Designing an antibody Fv against a putative endolysin

The target is a putative endolysin: MVEINNQRKAFLDMLAWSEGTDNGRQKTRNHGYDVIVGGELFTDYSDHPRKLVTLNPKLKSTAAGRYQLLSRWWDAYRKQLGLKDFSPKSQDAVALQQIKERGALADD

The starting Fv, with its heavy chain (HC) and light chain (LC) each numbered sequentially: VH: QVQLQESGPGLVKPSQTLSLTCSFSGFSLSTSGVEVGWIRQPSGKGLEWLAHILSKGPTLYNPSLKSRLTISKDTSKNQVSLKITSVTAADTAVYFCARGDSKKLKSDSWGQGTLVTVSS VL: DIQMTQSTSSLSASVGDRVTITCRASQSVNSLLNWYQQKPGKAVKLLIYWGSTLESGVPSRFSGSGSGTDYTLTISSLQQEDFATYFCQQVTRSPETFGQGTKLEIK

Modelled complex:
């Protein structure tokens, strides 16, 4: 049980590193949980920021948070998991659920 | 080329279950970022989104009908199905399926629609 | 839920006219807004997504503009084939919602 929780934490830290939100180079006030795609930060965790960011003339995205979740996927997982906000805890819950769906973690 | 075709019963009696099938070609629901949605339009009225089924991840339902809706897919047959339980006259509408892009958030190809009438 | 309002239900115009159709959201939709064209007995056609991006294969006389709560579809030079009903749709948050539609009649 402790090993399972440590595995989850390590895997989430690796995802944040891979997304570039918690890698020592991305500006963040909270371990990447406040990062909008393109590097802008948000402060209101009551919901996903839902900001459509232009990355280049042909590419836009709503990705946000430590694991760079699209607003479409947030709407789906928020309903599935009964989440009330886009807090760090909620972002982790979604990321863990996505990992569980891929068979990388044992069920609780 | 992308094509979608709705099929349904035409007429359903109140309290029964309405079953619809979307058969499509020119794309696969196994492709990342692809979704199929259902939208309906009562006669002379606006469009109402019902549900999306994604290539991966959970389904999305309109909460006003969630307890009555079930969307499912058969990727090998290129089909998506929608069921609506306990139908009433308010469920009379033209029903559309549409391919969507879950990243760009658009419904870029639609079927021509199928009329379903709920009547005794 | 975000309510989408198209204040004009029907309008008439002549071929060659510039036509604008408006759409107002009950709260900001952050340019996550689509425009569709519907003709009787035909598949609905996507015209504009991301508020102003033209879908591939759509004629350049169609354009979208706006931000926040207020959006506009413009047809710069109306053609005979543009007789249709036009709907806006917000996709910023579930449930996605549509405007009531604006029917464009051509003489």
């Amino acid at each position: 049980m402790v090993e399972i929780n440590n595995q989850r934490k390590a895997f989430l830290d690796m995802l944040a590193w891979s997304e570039g939100t918690d890698n020592g180079r991305q500006k963040t006030r909270n371990h990447g949980y406040d990062v909008i795609v393109g590097g802008e930060l948000f402060t209101d965790y009551s919901d996903h920021p839902r900001k459509l960011v232009t990355l280049n003339p042909k590419l836009k995205s709503t990705a946000a948070g430590r694991y760079q979740l699209l607003s479409r996927w947030w709407d789906a997982y928020r309903k599935q998991l009964g989440l009330k906000d886009f807090s760090p805890k909620s972002q982790d819950a979604v990321a863990l659920q996505q990992i569980k769906e891929r068979g990388a973690l044992a069920d609780d | 080329q992308v094509q979608l075709q709705e099929s349904g019963p035409g007429l359903v009696k109140p309290s029964q279950t309405l079953s619809l099938t979307c058969s499509f070609s020119g794309f696969s629901l196994s492709t990342s970022g692809v979704e199929v949605g259902w939208i309906r339009q009562p006669s002379g009225k606006g469009l109402e989104w019902l549900a999306h089924i994604l290539s991966k991840g959970p389904t999305l339902y309109n909460p006003s009908l969630k307890s009555r809706l079930t969307i499912s897919k058969d990727t090998s047959k290129n089909q998506v199905s929608l069921k609506i339980t306990s139908v009433t006259a308010a469920d009379t509408a033209v029903y559309f399926c549409a391919r969507g892009d879950s990243k760009k958030l658009k419904s870029d190809s639609w079927g021509q629609g199928t009329l379903v009438t709920v009547s005794s | 839920d975000i309510q989408m309002t198209q204040s004009t239900s029907s309008l008439s115009a002549s071929v060659g006219d510039r036509v604008t159709i408006t759409c107002r959201a009950s709260q900001s939709v952050n340019s996550l807004l689509n425009w569709y064209q519907q003709k009787p007995g035909k598949a609905v056609k996507l015209l504009i997504y991301w508020g102003s991006t033209l879908e591939s294969g759509v004629p350049s006389r169609f354009s979208g503009s706006g931000s926040g709560t207020d959006y506009t579809l413009t047809i710069s030079s109306l053609q005979q084939e543009d007789f249709a009903t036009y709907f806006c749709q917000q996709v910023t948050r579930s449930p996605e919602t549509f405007g009531q539609g604006t029917k464009l009649e051509i003489k």

All structures and binding effects here are predicted by computation, not measured in a laboratory.

Trial 1 makes the substitution HC G57L in CDR-H2, and the model finds it about as likely to bind as the starting design, which remains the baseline. The glycine only grazes target W73, Y77 and E101, whereas leucine packs against the rings of W73 and Y77. Nearby HC L54 loses its own contact with target W73, however, so the gain and loss may cancel.

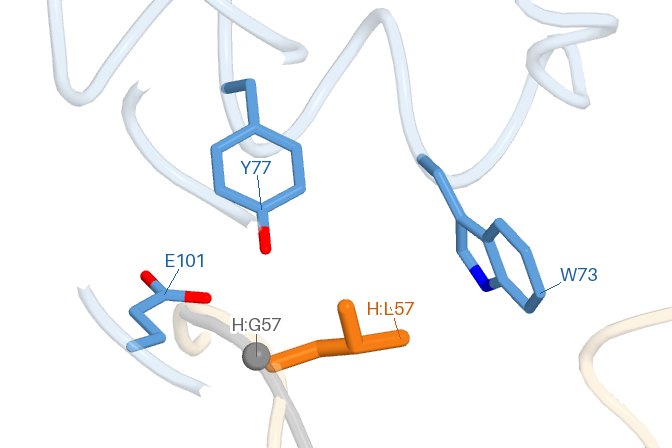
HC G57L near target W73, Y77 and E101, with the old residue in gray, the new in orange and the target's in blue. The close-ups each come from a single predicted structure, whose polar contacts are dashed; the discussion ignores those that don't recur across predictions.

Trial 2, HC G57Y + LC R93M, is less likely to bind, by the model. The tyrosine lies against target W73 and Y77 and hydrogen bonds to target R102, while HC S102 gains contact with target W73. In CDR-L3, methionine keeps the arginine's packing against target R50 and removes a like-charge pairing, but gives up the salt bridge to target D47. That loss may outweigh the gains, though neither substitution is tested alone.

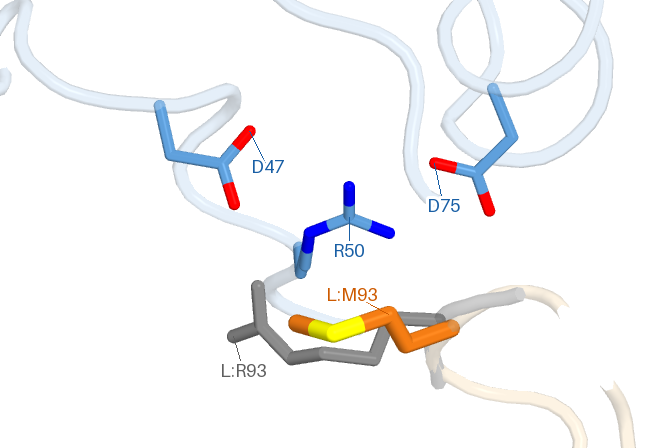
LC R93M with target D47, R50 and D75.

Trial 3 combines HC L54H + HC S102W + LC L32D, and predicted binding becomes far less likely. In the baseline, HC L54 rests on target W73, HC S102 brushes target R72 and W73, and LC L32 sits against target L52 and T62. The variant cannot be placed reliably, so its contacts are unknown. Crowding by tryptophan and a charge next to target L52 are both possible causes.

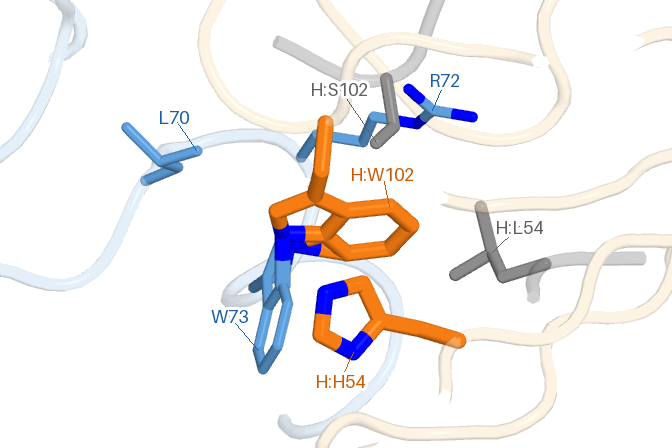
HC S102W + HC L54H with target L70, R72 and W73.

Trial 4 is HC K56A + HC P58F + LC S31M, which the model rates much less likely to bind. Beforehand, HC K56 lies near the like charge of target R102, HC P58 fits against A76, Y77 and Q80 on a target helix, and LC S31 hardly reaches target L52. No dependable structure emerges. Replacing a compact, rigid proline with phenylalanine could disturb the fit of CDR-H2, but the other substitutions may share the blame.

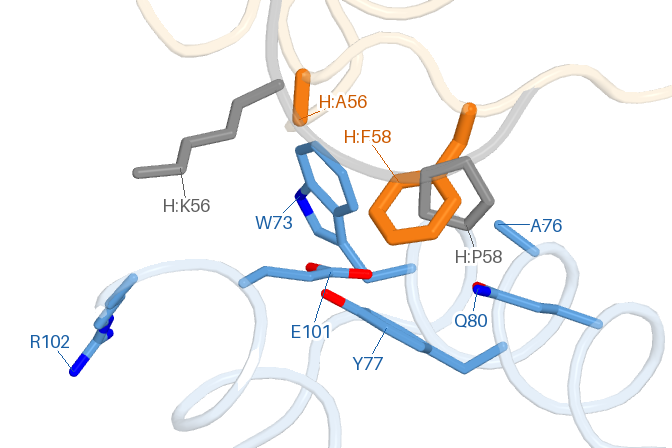
HC P58F + HC K56A with target W73, A76, Y77, Q80, E101 and R102.

With HC E35T + HC H52T, trial 5 is far less likely to bind in the prediction. HC E35, in CDR-H1, forms a salt bridge with target R72, which HC H52 touches lightly. Threonine is short and neutral and cannot replace that charge pairing. This is a plausible cause, although the substitutions come together and the variant's position on the target is uncertain.

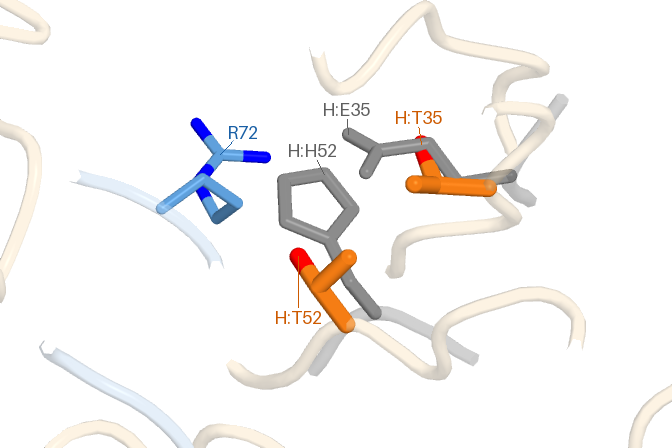
HC E35T + HC H52T beside target R72.

Trial 6 introduces HC L60V + HC K103W, and the modelled likelihood of binding falls sharply. HC L60 in CDR-H2 ordinarily contacts target D75 and A76, and HC K103 in CDR-H3 lies along target L70. Valine may reach too little and tryptophan may need too much room, but there is no trustworthy complex in which to check either idea.

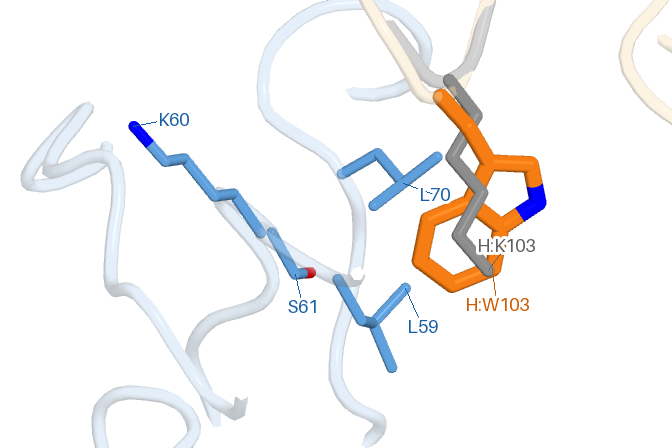
HC K103W with target L59, K60, S61 and L70.

Trial 7 tests HC L60F alone. By the model, it is less likely to bind. The leucine packs against target D75 and A76; phenylalanine keeps A76 but exchanges D75 for target R72 and W73. A larger hydrophobic group is not automatically better, and leucine's shape seems to suit this stretch of helix more closely.

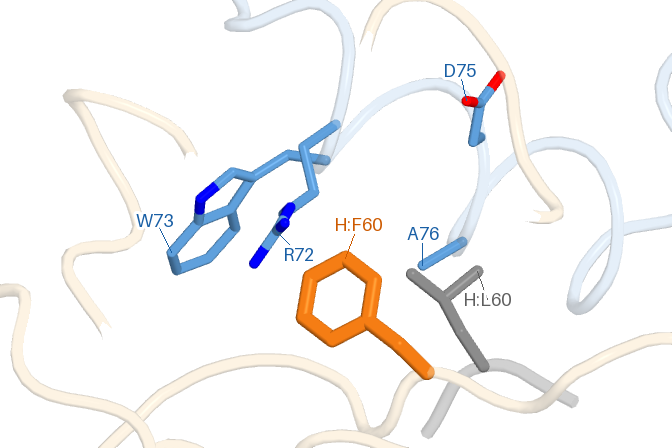
HC L60F with target R72, W73, D75 and A76.

Trial 8, HC L54N in CDR-H2, leaves the predicted chance of binding about the same and is not kept. Asparagine packs against target W73 as leucine does, and HC H52 settles against target R72. The position apparently tolerates a polar side chain of similar size.

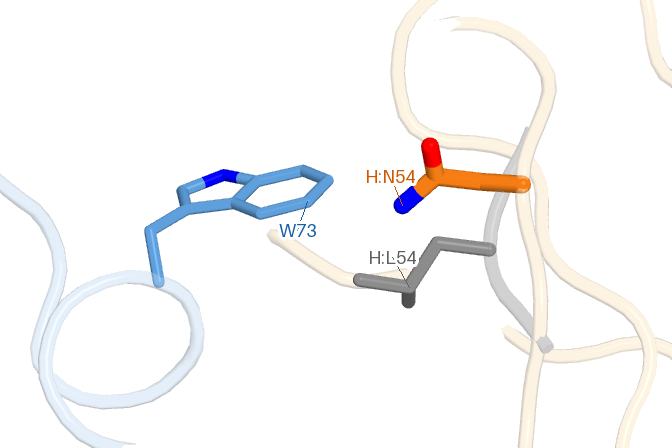
HC L54N beside target W73.

In trial 9, LC S31N in CDR-L1 is about as likely to bind as the baseline, according to the model. Serine and asparagine both merely skim target L52, which suggests that little depends on this small polar exchange. Serine stays.

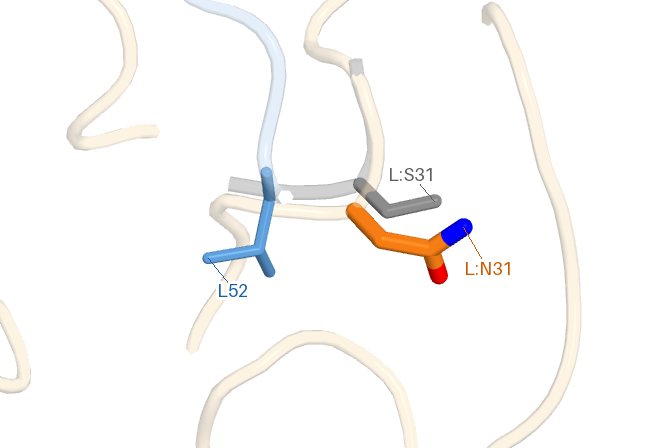
LC S31N beside target L52.

Trial 10 places HC S102V in CDR-H3, with no real change in the computed likelihood of binding. Valine turns serine's glancing contact with target R72 and W73 into packing, and HC H52 also closes on that arginine. The added contacts bring no evident benefit, and the baseline stands.

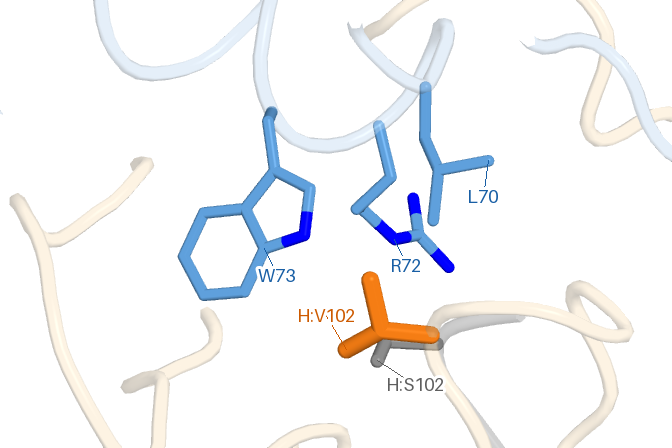
HC S102V with target L70, R72 and W73.

Trial 11 joins HC E35R + HC S102I + LC S94F, and the model judges the result far less likely to bind. In the baseline, HC E35 pairs with target R72, HC S102 lies just within reach of it, and LC S94 packs against target D75 and hydrogen bonds to it through the backbone. The variant has no reliable placement. Arginine at HC 35 would be expected to repel target R72, which agrees with trial 5, though the bulk added at LC 94 could also matter.

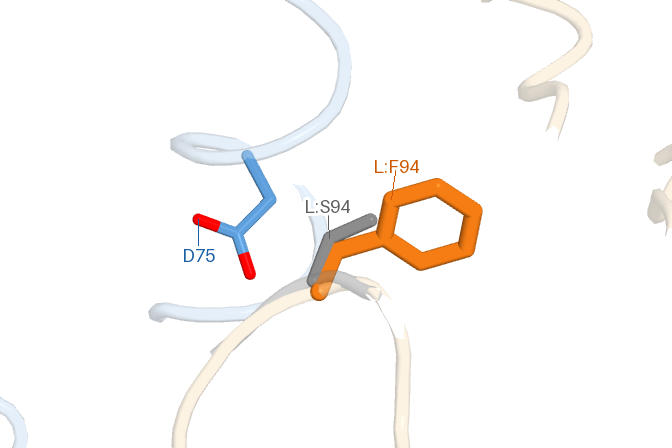
LC S94F beside target D75, with the variant laid onto the earlier design's pose.

Trial 12 makes HC L105Q in CDR-H3. This design is more likely to bind, by the model, and becomes the baseline. Both leucine and glutamine pack against target R72, so that contact alone does not explain the gain. A polar amide may simply be a better neighbor for a charged arginine.

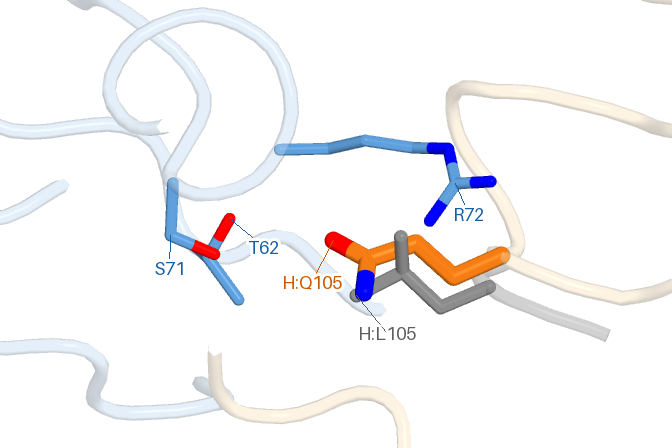
HC L105Q with target T62, S71 and R72.

Trial 13, HC H52E in CDR-H2, is predicted to be less likely to bind than the new baseline. There the histidine hydrogen bonds to target R72, and glutamate replaces this with a salt bridge. Since HC E35 and LC E96 already pair with that arginine, another carboxylate may crowd the negative charges together or cost too much to strip of water.

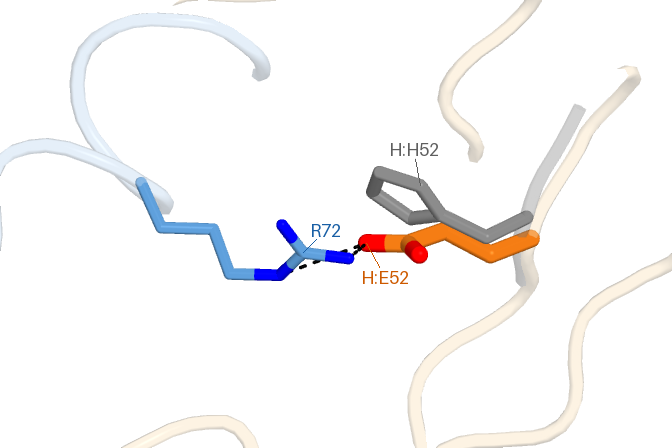
HC H52E beside target R72.

For trial 14, HC S102I, the model sees binding as about equally likely. Serine packs against target W73 in this baseline. Isoleucine reaches target R72 as well, but the hydrogen bond from HC H52 to that arginine disappears. As with valine, extra hydrophobic bulk yields no net advantage, and serine is retained.

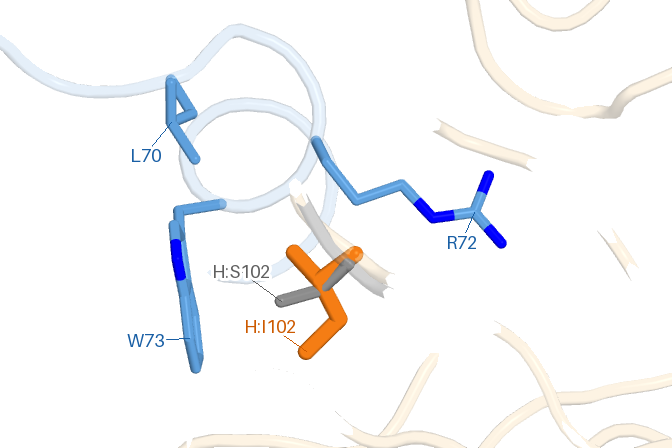
HC S102I with target L70, R72 and W73.

Trial 15 pairs HC K56F + HC Q105L and comes out about as likely to bind in the model, so the baseline holds. At HC 56, lysine grazes target W73, while phenylalanine only skirts target Y77, E101, R102 and L105. The restored HC leucine still packs against target R72. Undoing trial 12 might be expected to hurt, so removing the lysine may compensate, but the contacts do not settle this.

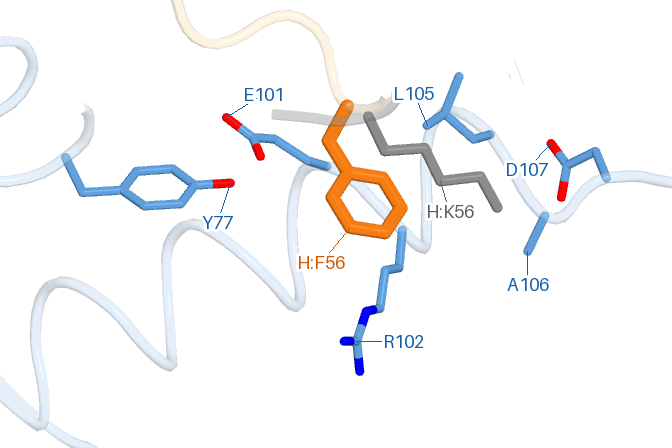
HC K56F with target Y77, E101, R102, L105, A106 and D107.

Trial 16 is HC G57S, which makes predicted binding neither more nor less likely and is set aside. Like glycine, serine makes only faint contact with target Y77 and E101. Taken with trial 1, this suggests that the position has room for a side chain without needing one.

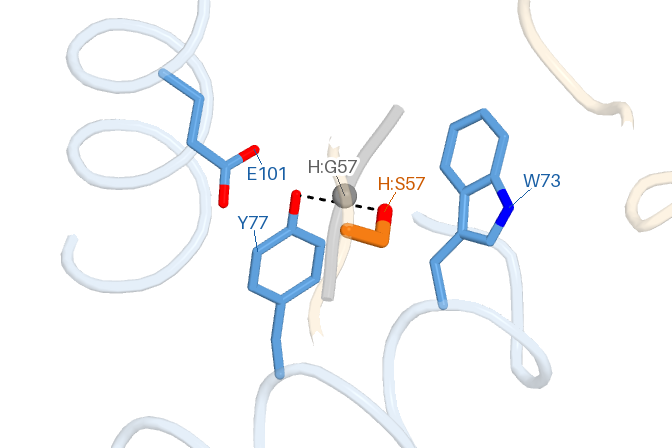
HC G57S with target W73, Y77 and E101.

Trial 17 brings HC K56R + LC E96D. The model finds the design more likely to bind, and both substitutions enter the baseline. At HC 56, a light touch on target W73 gives way to equally light contact with target E101 and R102. In CDR-L3, aspartate preserves the salt bridge to target R72 with a shorter side chain. Both charges are conserved, so the benefit may be geometric, but it cannot be assigned to either substitution.

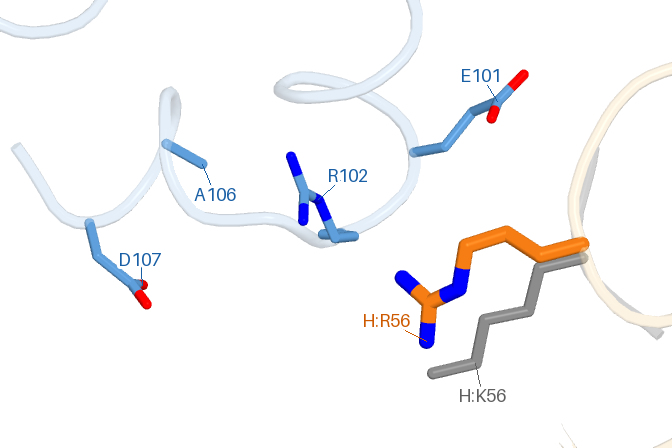
HC K56R with target E101, R102, A106 and D107.

Trial 18, HC G33D + LC N30D + LC L32Q, is more likely to bind, by the model, and is carried forward. In CDR-H1, aspartate brushes target L70 and W73, where glycine has no steady contact. In CDR-L1, position 30 shifts its hydrogen bond from the backbone of target R50 to that of target L52. LC Q32 takes over the R50 backbone and keeps the leucine's packing against target L52, though not T62. Elsewhere, HC P58 trades target Q80 for W73, and HC Q105 stops packing against target R72. Fuller hydrogen bonding to the target loop may explain the gain, although no substitution is isolated.

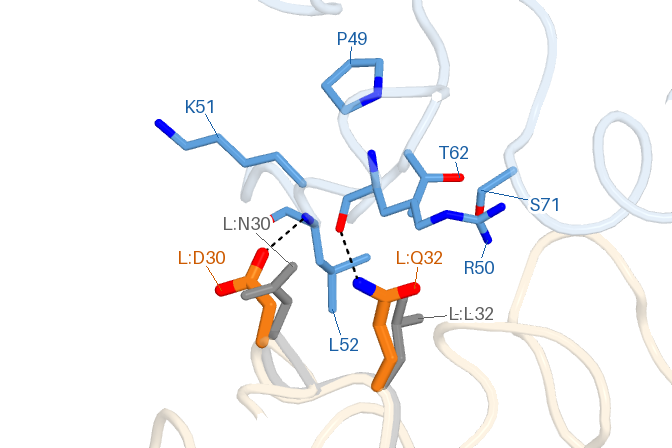
LC L32Q + LC N30D with target P49, R50, K51, L52, T62 and S71.

The best design overall is that of trial 18, which carries HC G33D + HC K56R + HC L105Q + LC N30D + LC L32Q + LC E96D. By the model, it is far more likely to bind than the starting Fv, and its interface is predicted with confidence.

Its sequence: VH: QVQLQESGPGLVKPSQTLSLTCSFSGFSLSTSDVEVGWIRQPSGKGLEWLAHILSRGPTLYNPSLKSRLTISKDTSKNQVSLKITSVTAADTAVYFCARGDSKKQKSDSWGQGTLVTVSS VL: DIQMTQSTSSLSASVGDRVTITCRASQSVDSQLNWYQQKPGKAVKLLIYWGSTLESGVPSRFSGSGSGTDYTLTISSLQQEDFATYFCQQVTRSPDTFGQGTKLEIK

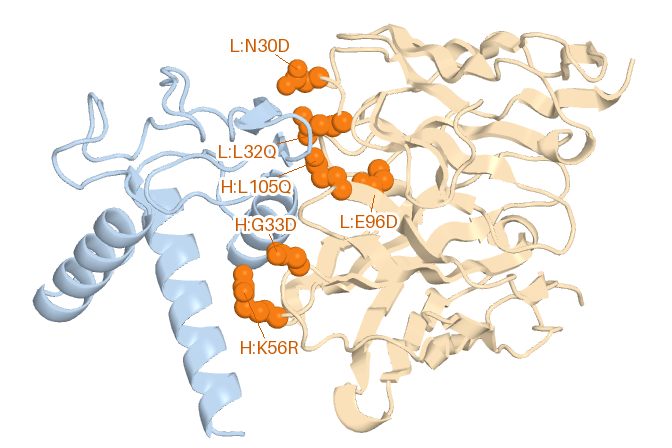
The whole final complex, with the target in pale blue, the binder in pale orange and the side chains that differ from the start as orange spheres.

Against this target, the predictions favor a polar, partly acidic setting for target R72: salt bridges from HC E35 and LC D96, a hydrogen bond from HC H52, and glutamine at HC 105. Along the same target helix, they favor modestly sized side chains, with leucine or asparagine at HC 54 against W73, HC P58 against W73 and Y77, HC L60 against D75, A76 and K79, and LC S94 at D75. In the final design, HC R56 and HC S102 also pack against target W73, the serine adding a hydrogen bond, and HC K103 covers target L70.

At the target loop from D47 to L52, the favored design has polar side chains at LC 30 and LC 32 that bond to the backbone, a backbone hydrogen bond from LC T92 to target R50, and LC R93 paired with target D47. LC W50 supplies an aromatic surface for target L52, L59 and K60.

The predictions argue against a further acid at HC 52 and against phenylalanine at HC 60. On the less direct evidence of combined substitutions, they also discourage giving up HC E35, HC P58 or LC R93, or putting large aromatics at HC 102, HC 103 or LC 94. Added hydrophobic packing at HC 57 or HC 102 does not by itself make predicted binding more likely.